# An antibody Fv against Pseudomonas GrlR

The starting design is an antibody Fv that sits across strands and adjoining loops of the Pseudomonas negative regulator GrlR, whose sequence here may cover just one domain. All the structures and outcomes described are predictions, and none comes from experiment.

Target: MDNGIYEVNFRASTQDFGSGLIVIKDGSVNGGDAHFLYRGTLTGTDAGVTASISVEQWKAGNRSVVGITNYKVEFKGTIANGQLKLSGNVTDHPQLALTVTGRKVAEAA

Starting design: VH: EVKLVESGGGLVQPGGSLSLSCAASGFTFSDYRMTWVRQPPGKALEWLALIASKKMGETTEYSASVKGRFTISRDNSQSILYLQMNALRAEDSATYYCTRGQFYGKSRGYWGQGTTLTVSS VL: DIQMTQSPASLSVSVGETVTITCRATKNILNYLAWYQQKQGRSPQLLVYAASNLADGVPSRFSGSGSGTQFSLRINSLQSEDFGNYYCQHYVMFPHTFGGGTKLEIK

Here is the predicted structure of the unmutated complex.
């Protein structure tokens, strides 16, 4: 696993939007942005990585990428050389696709 | 003010090629997804293609009707959106519009005036 | 792909009447539905986004409603400038398909 602190950017089928931070350490993912927390697990596979991420609103005011405040996504993709690329669908609303790109900005403590 | 101006339309024979441009001003072009939509004479609007913002890697999406024949691209330094159209068919005859992508929570739709392509035998 | 079916295809009505136009999706699009007005010879203009939110500058006589697969655009007290074509569009997933349109004509 490529541990670190990553800046991440999100694309949804509905719109592009801004960025957040995540910490990847020993298969755990924790992070957030101004309104949402991201928490879950990341597992290596022969084909790359998978991640099971919960997104939860901690501060009211802005809406999630999918127009709801709490949801889960099962991501697949790659993490290599300080670069992160993941894609997946919201579990309860599979019509909503998400793509995440990221770059490592610091080492995790 | 946000302004989008399409150009490059004209008359083309079936099987031919043409490149459309959309000049953008009044906003930070590289921050926005951009979309092409067309409308055949007297018919409904048809979503064609989208290109993501610079931050999202400028990834592209196409309708099935144009995938493999049309290529959307952008020049962020000049704020120009492009549509390269190859293997043109009569059913591609339409007015082509560029539009700025919607942000969740934004209420404005910005469309150019359109440029007309005619594919004639 | 998700198909959008608009009805009616055309309407002939008088100024001052109330009009309702409907849009049906073949799959659940949540509230990711926009309405556009297009006057003859002009580009489309956004009226409604997210099913029910009016775009800036749109008169309050317009309203959108619905969720899931069934949506409506209502025009109260219709004005002469409201005649033209109306389109719905979903944007929940790619492609972002449009409905077939509704032509609103003066009676």
């Amino acid at each position: 696993m490529d541990n670190g602190i990553y800046e991440v950017n999100f694309r949804a089928s509905t719109q592009d939007f801004g960025s957040g931070l995540i910490v990847i350490k020993d298969g755990s993912v924790n992070g957030g942005d101004a309104h949402f927390l991201y928490r879950g697990t990341l597992t290596g596979t022969d084909a790359g990585v998978t991640a099971s991420i919960s997104v939860e609103q901690w501060k009211a005011g802005n809406r999630s990428v999918v127009g709801i405040t709490n949801y889960k996504v099962e991501f697949k993709g790659t993490i290599a050389n300080g670069q992160l690329k993941l894609s997946g669908n919201v579990t309860d609303h599979p019509q909503l696709a998400l793509t995440v790109t990221g770059r490592k900005v610091a080492e995790a403590a | 003010e946000v302004k989008l101006v399409e150009s490059g339309g004209g008359l083309v024979q079936p099987g031919g090629s043409l490149s459309l441009s959309c000049a953008a001003s009044g906003f930070t072009f590289s921050d926005y997804r951009m979309t092409w939509v067309r409308q055949p004479p007297g018919k409904a609007l048809e979503w064609l293609a989208l290109i993501a913002s610079k931050k999202m890697g400028e990834t592209t999406e196409y309708s099935a009707s144009v995938k493999g024949r049309f290529t959307i691209s952008r020049d962020n330094s000049q704020s120009i959106l492009y549509l390269q159209m190859n293997a043109l068919r009569a059913e591609d005859s339409a007015t082509y519009y560029c539009t700025r992508g919607q942000f969740y929570g934004k209420s404005r739709g910005y469309w150019g005036q359109g440029t007309t392509l005619t594919v004639s035998s | 792909d998700i198909q959008m079916t608009q009805s009616p295809a055309s309407l002939s009505v008088s100024v001052g009447e109330t009009v309702t136009i409907t849009c049906r999706a073949t799959k659940n699009i949540l509230n990711y539905l926009a309405w556009y007005q297009q006057k003859q010879g002009r580009s489309p203009q956004l009226l409604v986004y997210a099913a029910s939110n009016l775009a800036d500058g749109v008169p309050s006589r317009f309203s959108g409603s619905g969720s899931g697969t069934q949506f409506s655009l209502r025009i109260n007290s219709l004005q002469s400038e409201d005649f033209g074509n109306y389109y719905c569009q979903h944007y929940v997933m790619f492609p972002h398909t449009f409905g077939g349109g509704t032509k609103l004509e003066i009676k």

Numbering is sequential along each chain. Binder residues are marked VH or VL, and unmarked residues belong to the target.

VH covers the strands. VH R33 forms a salt bridge with D16 near R11, VH S53 hydrogen-bonds to D16, and VH M56 lies across N9, F10, R11 and D16. VL covers the loops, with VL L30, VL Y32 and VL V92 gathered around L96. Each variant is compared with the reference, the best design so far, which is initially this one.

## CDR-H2 and the light-chain loops

The first mutation is K to R at VH position 55, where the lysine only grazes N9 and S19. Predicted affinity is about the same, and the reference stays. The arginine hydrogen-bonds to N9 while VH E61 loses its packing against R11, so the changes may offset each other.

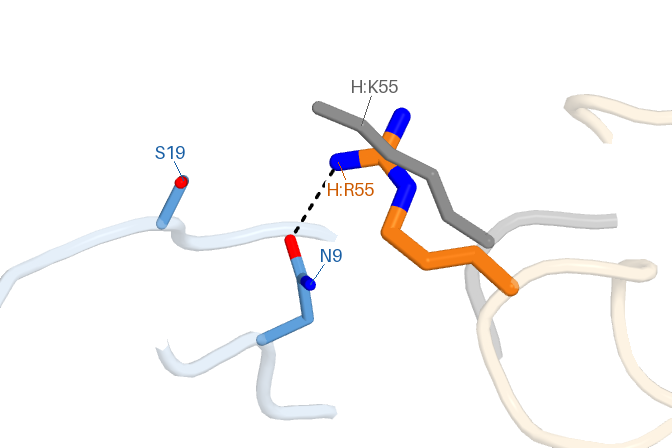
K to R at VH 55 beside N9 and S19, with the old side chain gray, the new one orange and target residues blue. The close-ups each come from a single predicted structure, whose polar contacts are dashed; a bond that most other predictions lack is treated as absent in the text.

Next comes L to D at VL position 30, whose leucine rests against H93 and L96. This variant is expected to be a much weaker binder, and the model cannot place it reliably. A carboxylate probably suits this spot poorly, giving up hydrophobic contact and paying to shed water beside L96.

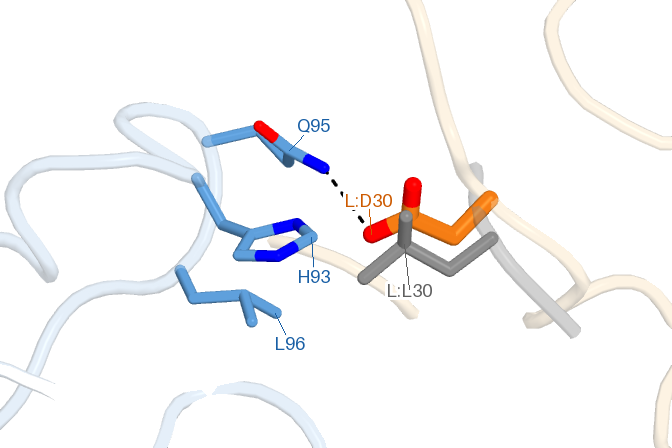
L to D at VL 30, with H93, Q95 and L96.

Three VH mutations arrive together: L to Y at position 50, A to S at 52 and S to I at 53. The leucine brushes R11, the alanine brushes R11 and D16, and the serine hydrogen-bonds to D16. The modelled interaction gets far weaker, with no dependable binding geometry. Crowding and loss of the serine hydroxyl are plausible causes, but they cannot be separated.

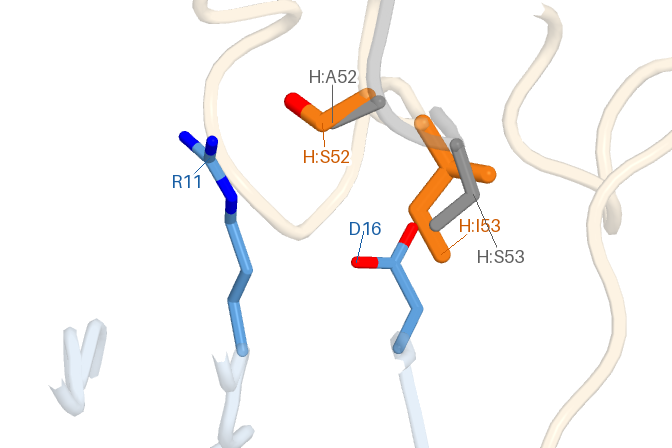
S to I at VH 53 and A to S at VH 52, overlaid on the reference near R11 and D16.

The following variant pairs A to P at VH position 52, close to R11 and D16, with V to Y at VL position 92. The valine contacts Q95 and L96, and its backbone hydrogen-bonds to S13. The pair is predicted to impair binding and leaves the placement uncertain. Proline may strain CDR-H2, or tyrosine may be too large for the valine's space.

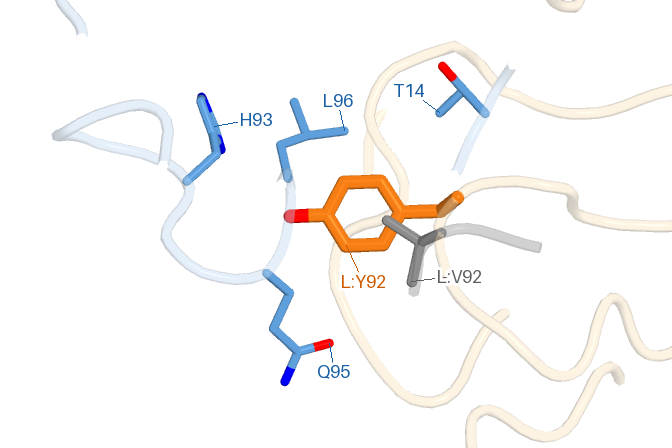
V to Y at VL 92, with T14, H93, Q95 and L96.

Now the mutations are G to Q at VH position 101, N to K at VL 31 and H to Y at VL 96. Only the histidine has a steady contact, a hydrogen bond to the S13 backbone. The model finds binding about as likely as before, so none is kept. Tyrosine preserves that bond, lysine reaches the G67 backbone, and glutamine finds no lasting partner. Small packing losses at R11 and S13 may cancel any gain.

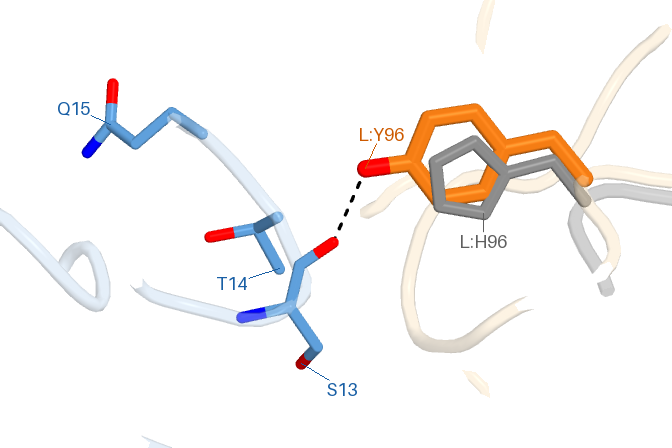
H to Y at VL 96, with S13, T14 and Q15.

## CDR-H1 and CDR-H3 along the R11 to F17 stretch

In VH, R to N at position 33 comes with Q to H at 102 and Y to E at 104. Besides pairing with D16, the arginine bonds to the A12 and S13 backbone, and all three residues touch Q15, the glutamine only lightly. Predicted affinity is far lower, and no convincing complex emerges. Removing the arginine's network may be costly, as may swapping a ring for an acid near D16.

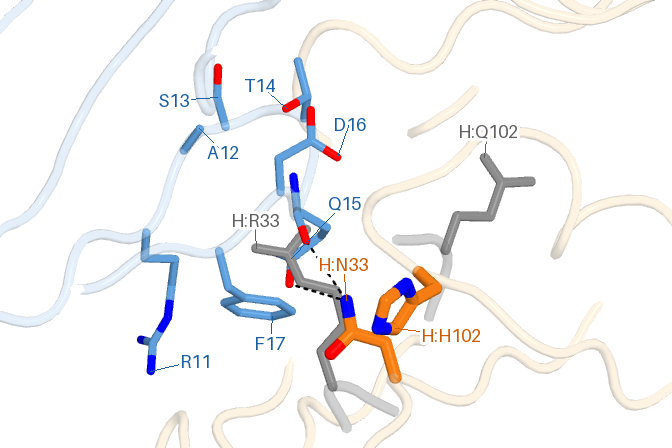
R to N at VH 33 and Q to H at VH 102, with target residues R11 through F17.

Two CDR-H3 mutations follow, Q to F at VH position 102, which skims Q15, and S to N at VH 107, which has no steady contact. The modelled interaction is essentially unchanged, and the reference stands. Neither new side chain engages the target, which probably explains the indifference. Elsewhere, VH Y104 gains F17 and VH S53 loses its backbone bond to D16.

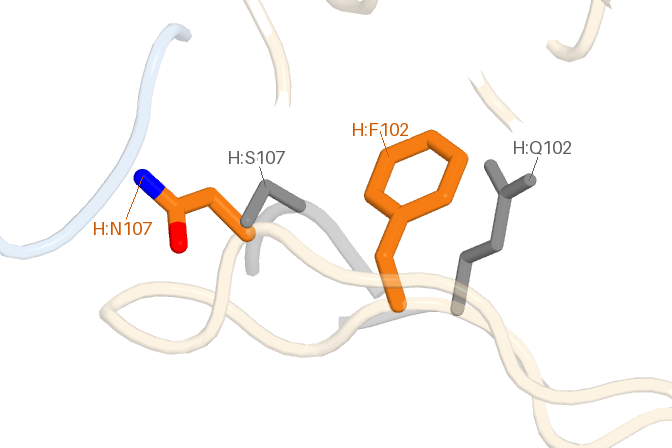
Q to F at VH 102 and S to N at VH 107, with no target residue near enough to draw.

Another VH variant combines R to E at position 33, K to Q at 55 and F to Y at 103. The arginine pairs with D16 close to the positive R11, while the lysine grazes N9 and S19, and the phenylalanine Q15. This one is expected to be a stronger binder and becomes the reference, with all three mutations carried forward.

VH E33 now forms a salt bridge with R11 and a hydrogen bond to Q15. VH Q55 lies against N9 and bonds through its backbone to T101, and VH Y103 meets F17. VH M56 gains T99 and V100, while both it and VH S53 release D16. Turning repulsion from R11 into attraction is an appealing explanation, though this variant alone cannot apportion the credit.

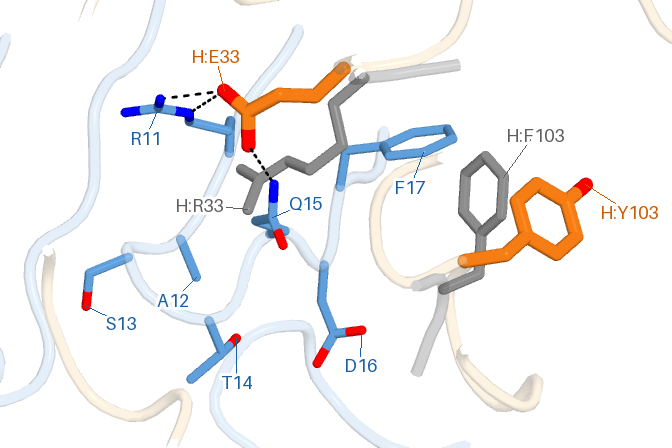
R to E at VH 33 and F to Y at VH 103, with target residues R11 through F17.

On this background, R to Y at VH position 108 joins Y to P at VL 32 and F to V at VL 94. The arginine hydrogen-bonds to Q15, the tyrosine covers T14 and L96 and bonds to the V66 backbone, and the phenylalanine touches R11, S13 and Q15. By the model, the variant is far less likely to bind, and its orientation is unresolved. Losing two interface rings and a hydrogen-bonding arginine at once may simply remove too much.

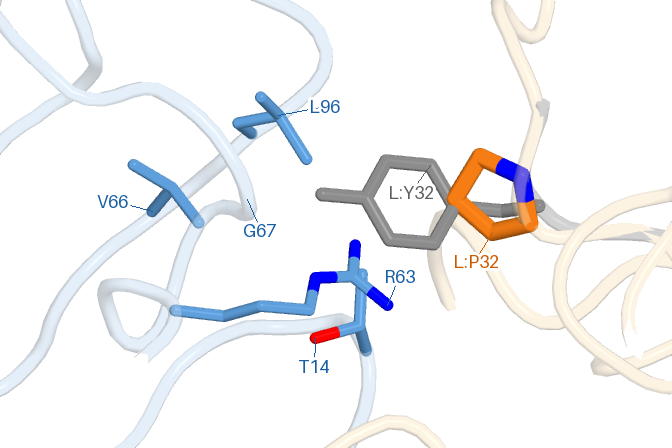
Y to P at VL 32, overlaid on the reference with T14, R63, V66, G67 and L96.

A single reversion, E to R at VH position 33, replaces the glutamate that engages R11 and Q15. The modelled interaction gets weaker, so the glutamate stays. The Fv shifts, and the arginine recovers its salt bridge with D16 but again sits near R11, while VH M56 loses V100. Because this mutation stands alone, it shows that the model prefers glutamate to arginine here, most likely for its charge complementarity with R11.

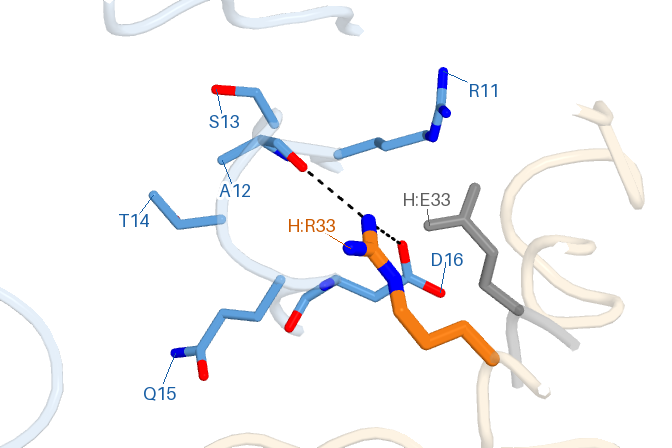
E to R at VH 33, with target residues R11 through D16.

## The light chain around L96

In VL, L to F at position 30 is paired with V to T at 92. Both original residues contact Q95 and L96, and the leucine also reaches H93. The combination is predicted to impair binding severely, and the Fv finds no well-defined seat. The ring may be too bulky or the threonine too polar for this patch.

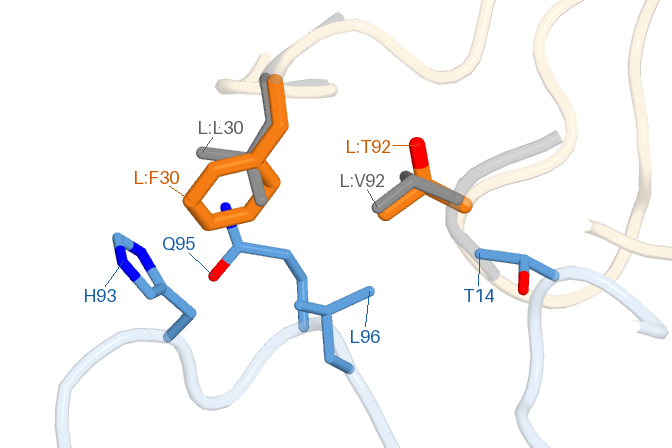
L to F at VL 30 and V to T at VL 92, overlaid on the reference with T14, H93, Q95 and L96.

The same two VL mutations return with Y to F at VH position 32, a tyrosine that leans on F17. Again predicted affinity is much lower and the placement unreliable. The VL pair suffices for such a drop, so we learn little about the VH tyrosine's hydroxyl.

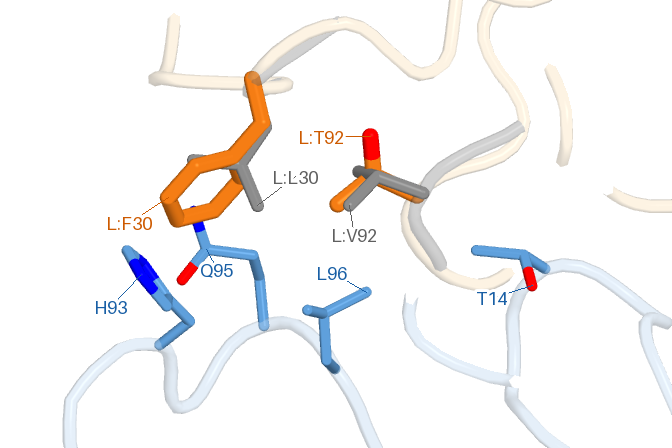
V to T at VL 92 and L to F at VL 30, superposed on the reference beside T14, H93, Q95 and L96.

Next, Y to S at VH position 103 accompanies Y to A at VL 32 and H to Y at VL 96. The VH tyrosine touches F17, the VL tyrosine T14, V66 and L96, and the histidine S13 and Q15. The model expects a far weaker binder and offers no trustworthy arrangement. Tyrosine at VL 96 was tolerated in an earlier combination, so suspicion falls on the two lost rings, although the background has since changed.

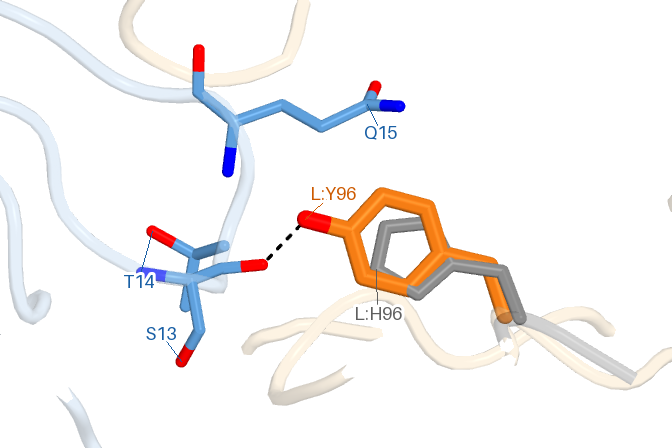
H to Y at VL 96, shown against S13, T14 and Q15.

## The rim of the interface

The mutation T to D at VH position 59 replaces a threonine that has no steady target contact in the current reference. It is predicted to improve binding, and this variant becomes the reference. The aspartate forms a salt bridge with K85, the likely source of the gain. Nearby contacts adjust too, with VH E33 settling against R11, VH L50 meeting Q15, and VH T35 giving up its bond to Q15.

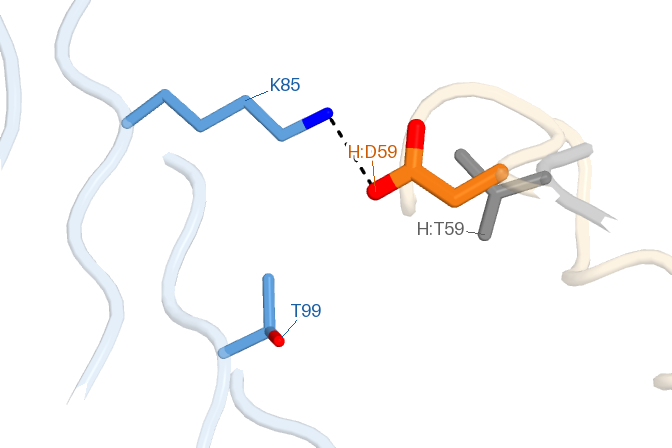
T to D at VH 59, with K85 and T99.

With N to I at VL position 31, the residue replaced again has no lasting partner. Predicted affinity hardly moves, and the asparagine is retained. Isoleucine only skims R63, and VH Y104 picks up N62. The position seems too peripheral for a hydrophobic side chain to bury much surface.

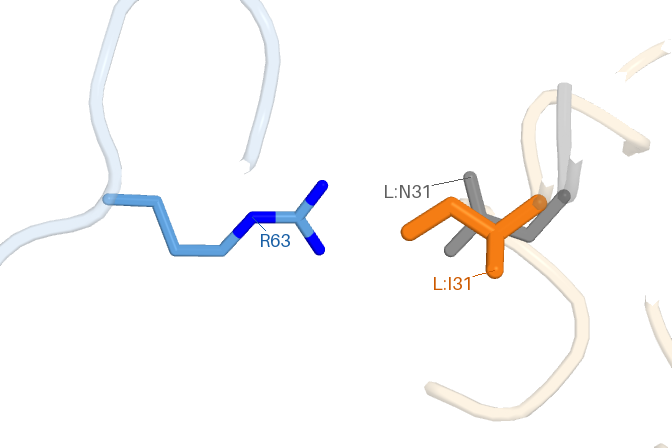
N to I at VL 31, beside R63.

Two VL mutations come next, N to T at position 28 and H to L at 96. The asparagine's backbone bonds to Q95, while the histidine bonds to the S13 backbone and touches Q15. This variant is much less likely to bind, by the model, which settles on no clear complex. Unlike histidine or tyrosine, leucine has no side-chain group to bond with S13. That is a plausible cause, though the threonine could also disturb CDR-L1.

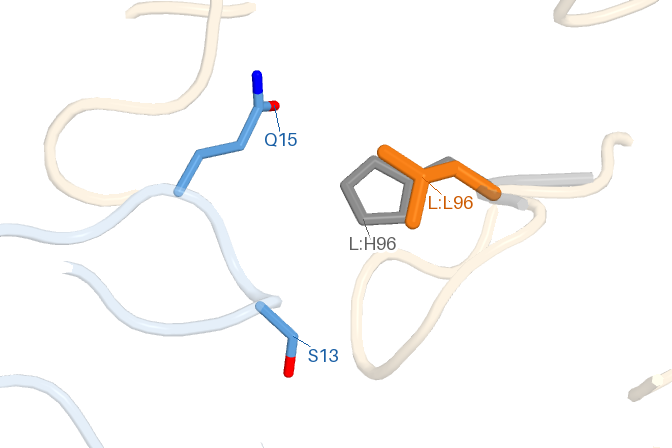
H to L at VL 96, overlaid on the reference with S13 and Q15.

In VH, G to L at position 57 comes with G to Q at 101. The first glycine has no steady contact, and the second just brushes Q15. The modelled interaction gets stronger, and both mutations enter the reference. Leucine nestles against K85 and T101, while glutamine still only brushes Q15. Elsewhere, VL H96 gains a hydrogen bond to Q15, and VH Y104 trades a backbone bond to D16 for contact with F17. The leucine's added packing is the more obvious explanation, but neither mutation is tested alone.

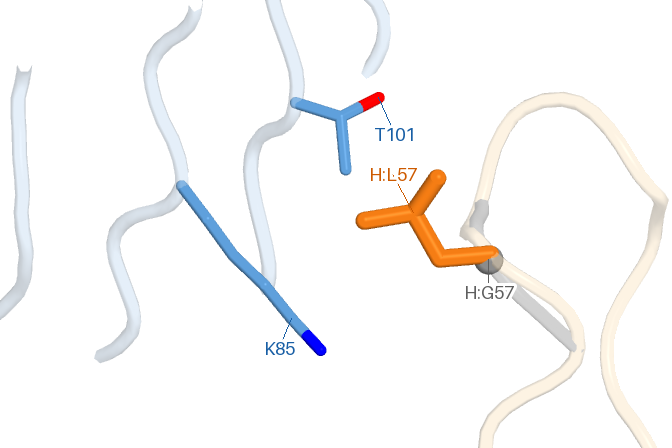
G to L at VH 57, with K85 and T101.

## What the target asks of a binder

That last variant is the best overall and is expected to be a much stronger binder than the starting design, with a confidently modelled interface. It carries VH E33, Q55, L57, D59, Q101 and Y103, with VL unchanged.

Final design: VH: EVKLVESGGGLVQPGGSLSLSCAASGFTFSDYEMTWVRQPPGKALEWLALIASKQMLEDTEYSASVKGRFTISRDNSQSILYLQMNALRAEDSATYYCTRQQYYGKSRGYWGQGTTLTVSS VL: DIQMTQSPASLSVSVGETVTITCRATKNILNYLAWYQQKQGRSPQLLVYAASNLADGVPSRFSGSGSGTQFSLRINSLQSEDFGNYYCQHYVMFPHTFGGGTKLEIK

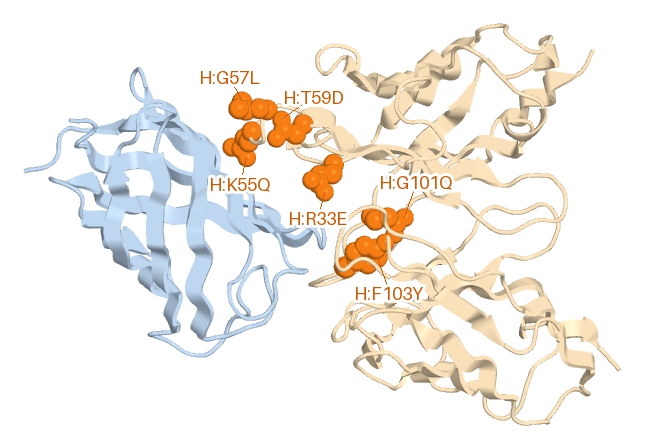
The final complex, with the target pale blue, the binder pale orange and side chains that differ from the start as orange spheres.

On the strands, the predictions favor acids facing the target's basic residues, glutamate at VH 33 for R11 and aspartate at VH 59 for K85. Each is supported by a single-mutation comparison. The favored design also spreads nonpolar side chains across the sheet, VH M56 over N9 to R11 and T99 to T101, and VH L57 against K85 and T101. VH Q55 meets N9 and T101, and VH Y104 covers D16 and F17.

On the loops, the predictions favor keeping aliphatic side chains at VL 30 and VL 92 around L96, tyrosine at VL 32 against T14 and V66, and a hydrogen-bonding ring at VL 96 for S13. Apart from VL 30, that evidence comes from combined mutations. The model argues against arginine beside R11, an acid at VL 30, and stripping several aromatic contacts at once, and it shows little reward for the changes tried at VL 31, VH 102 and VH 107.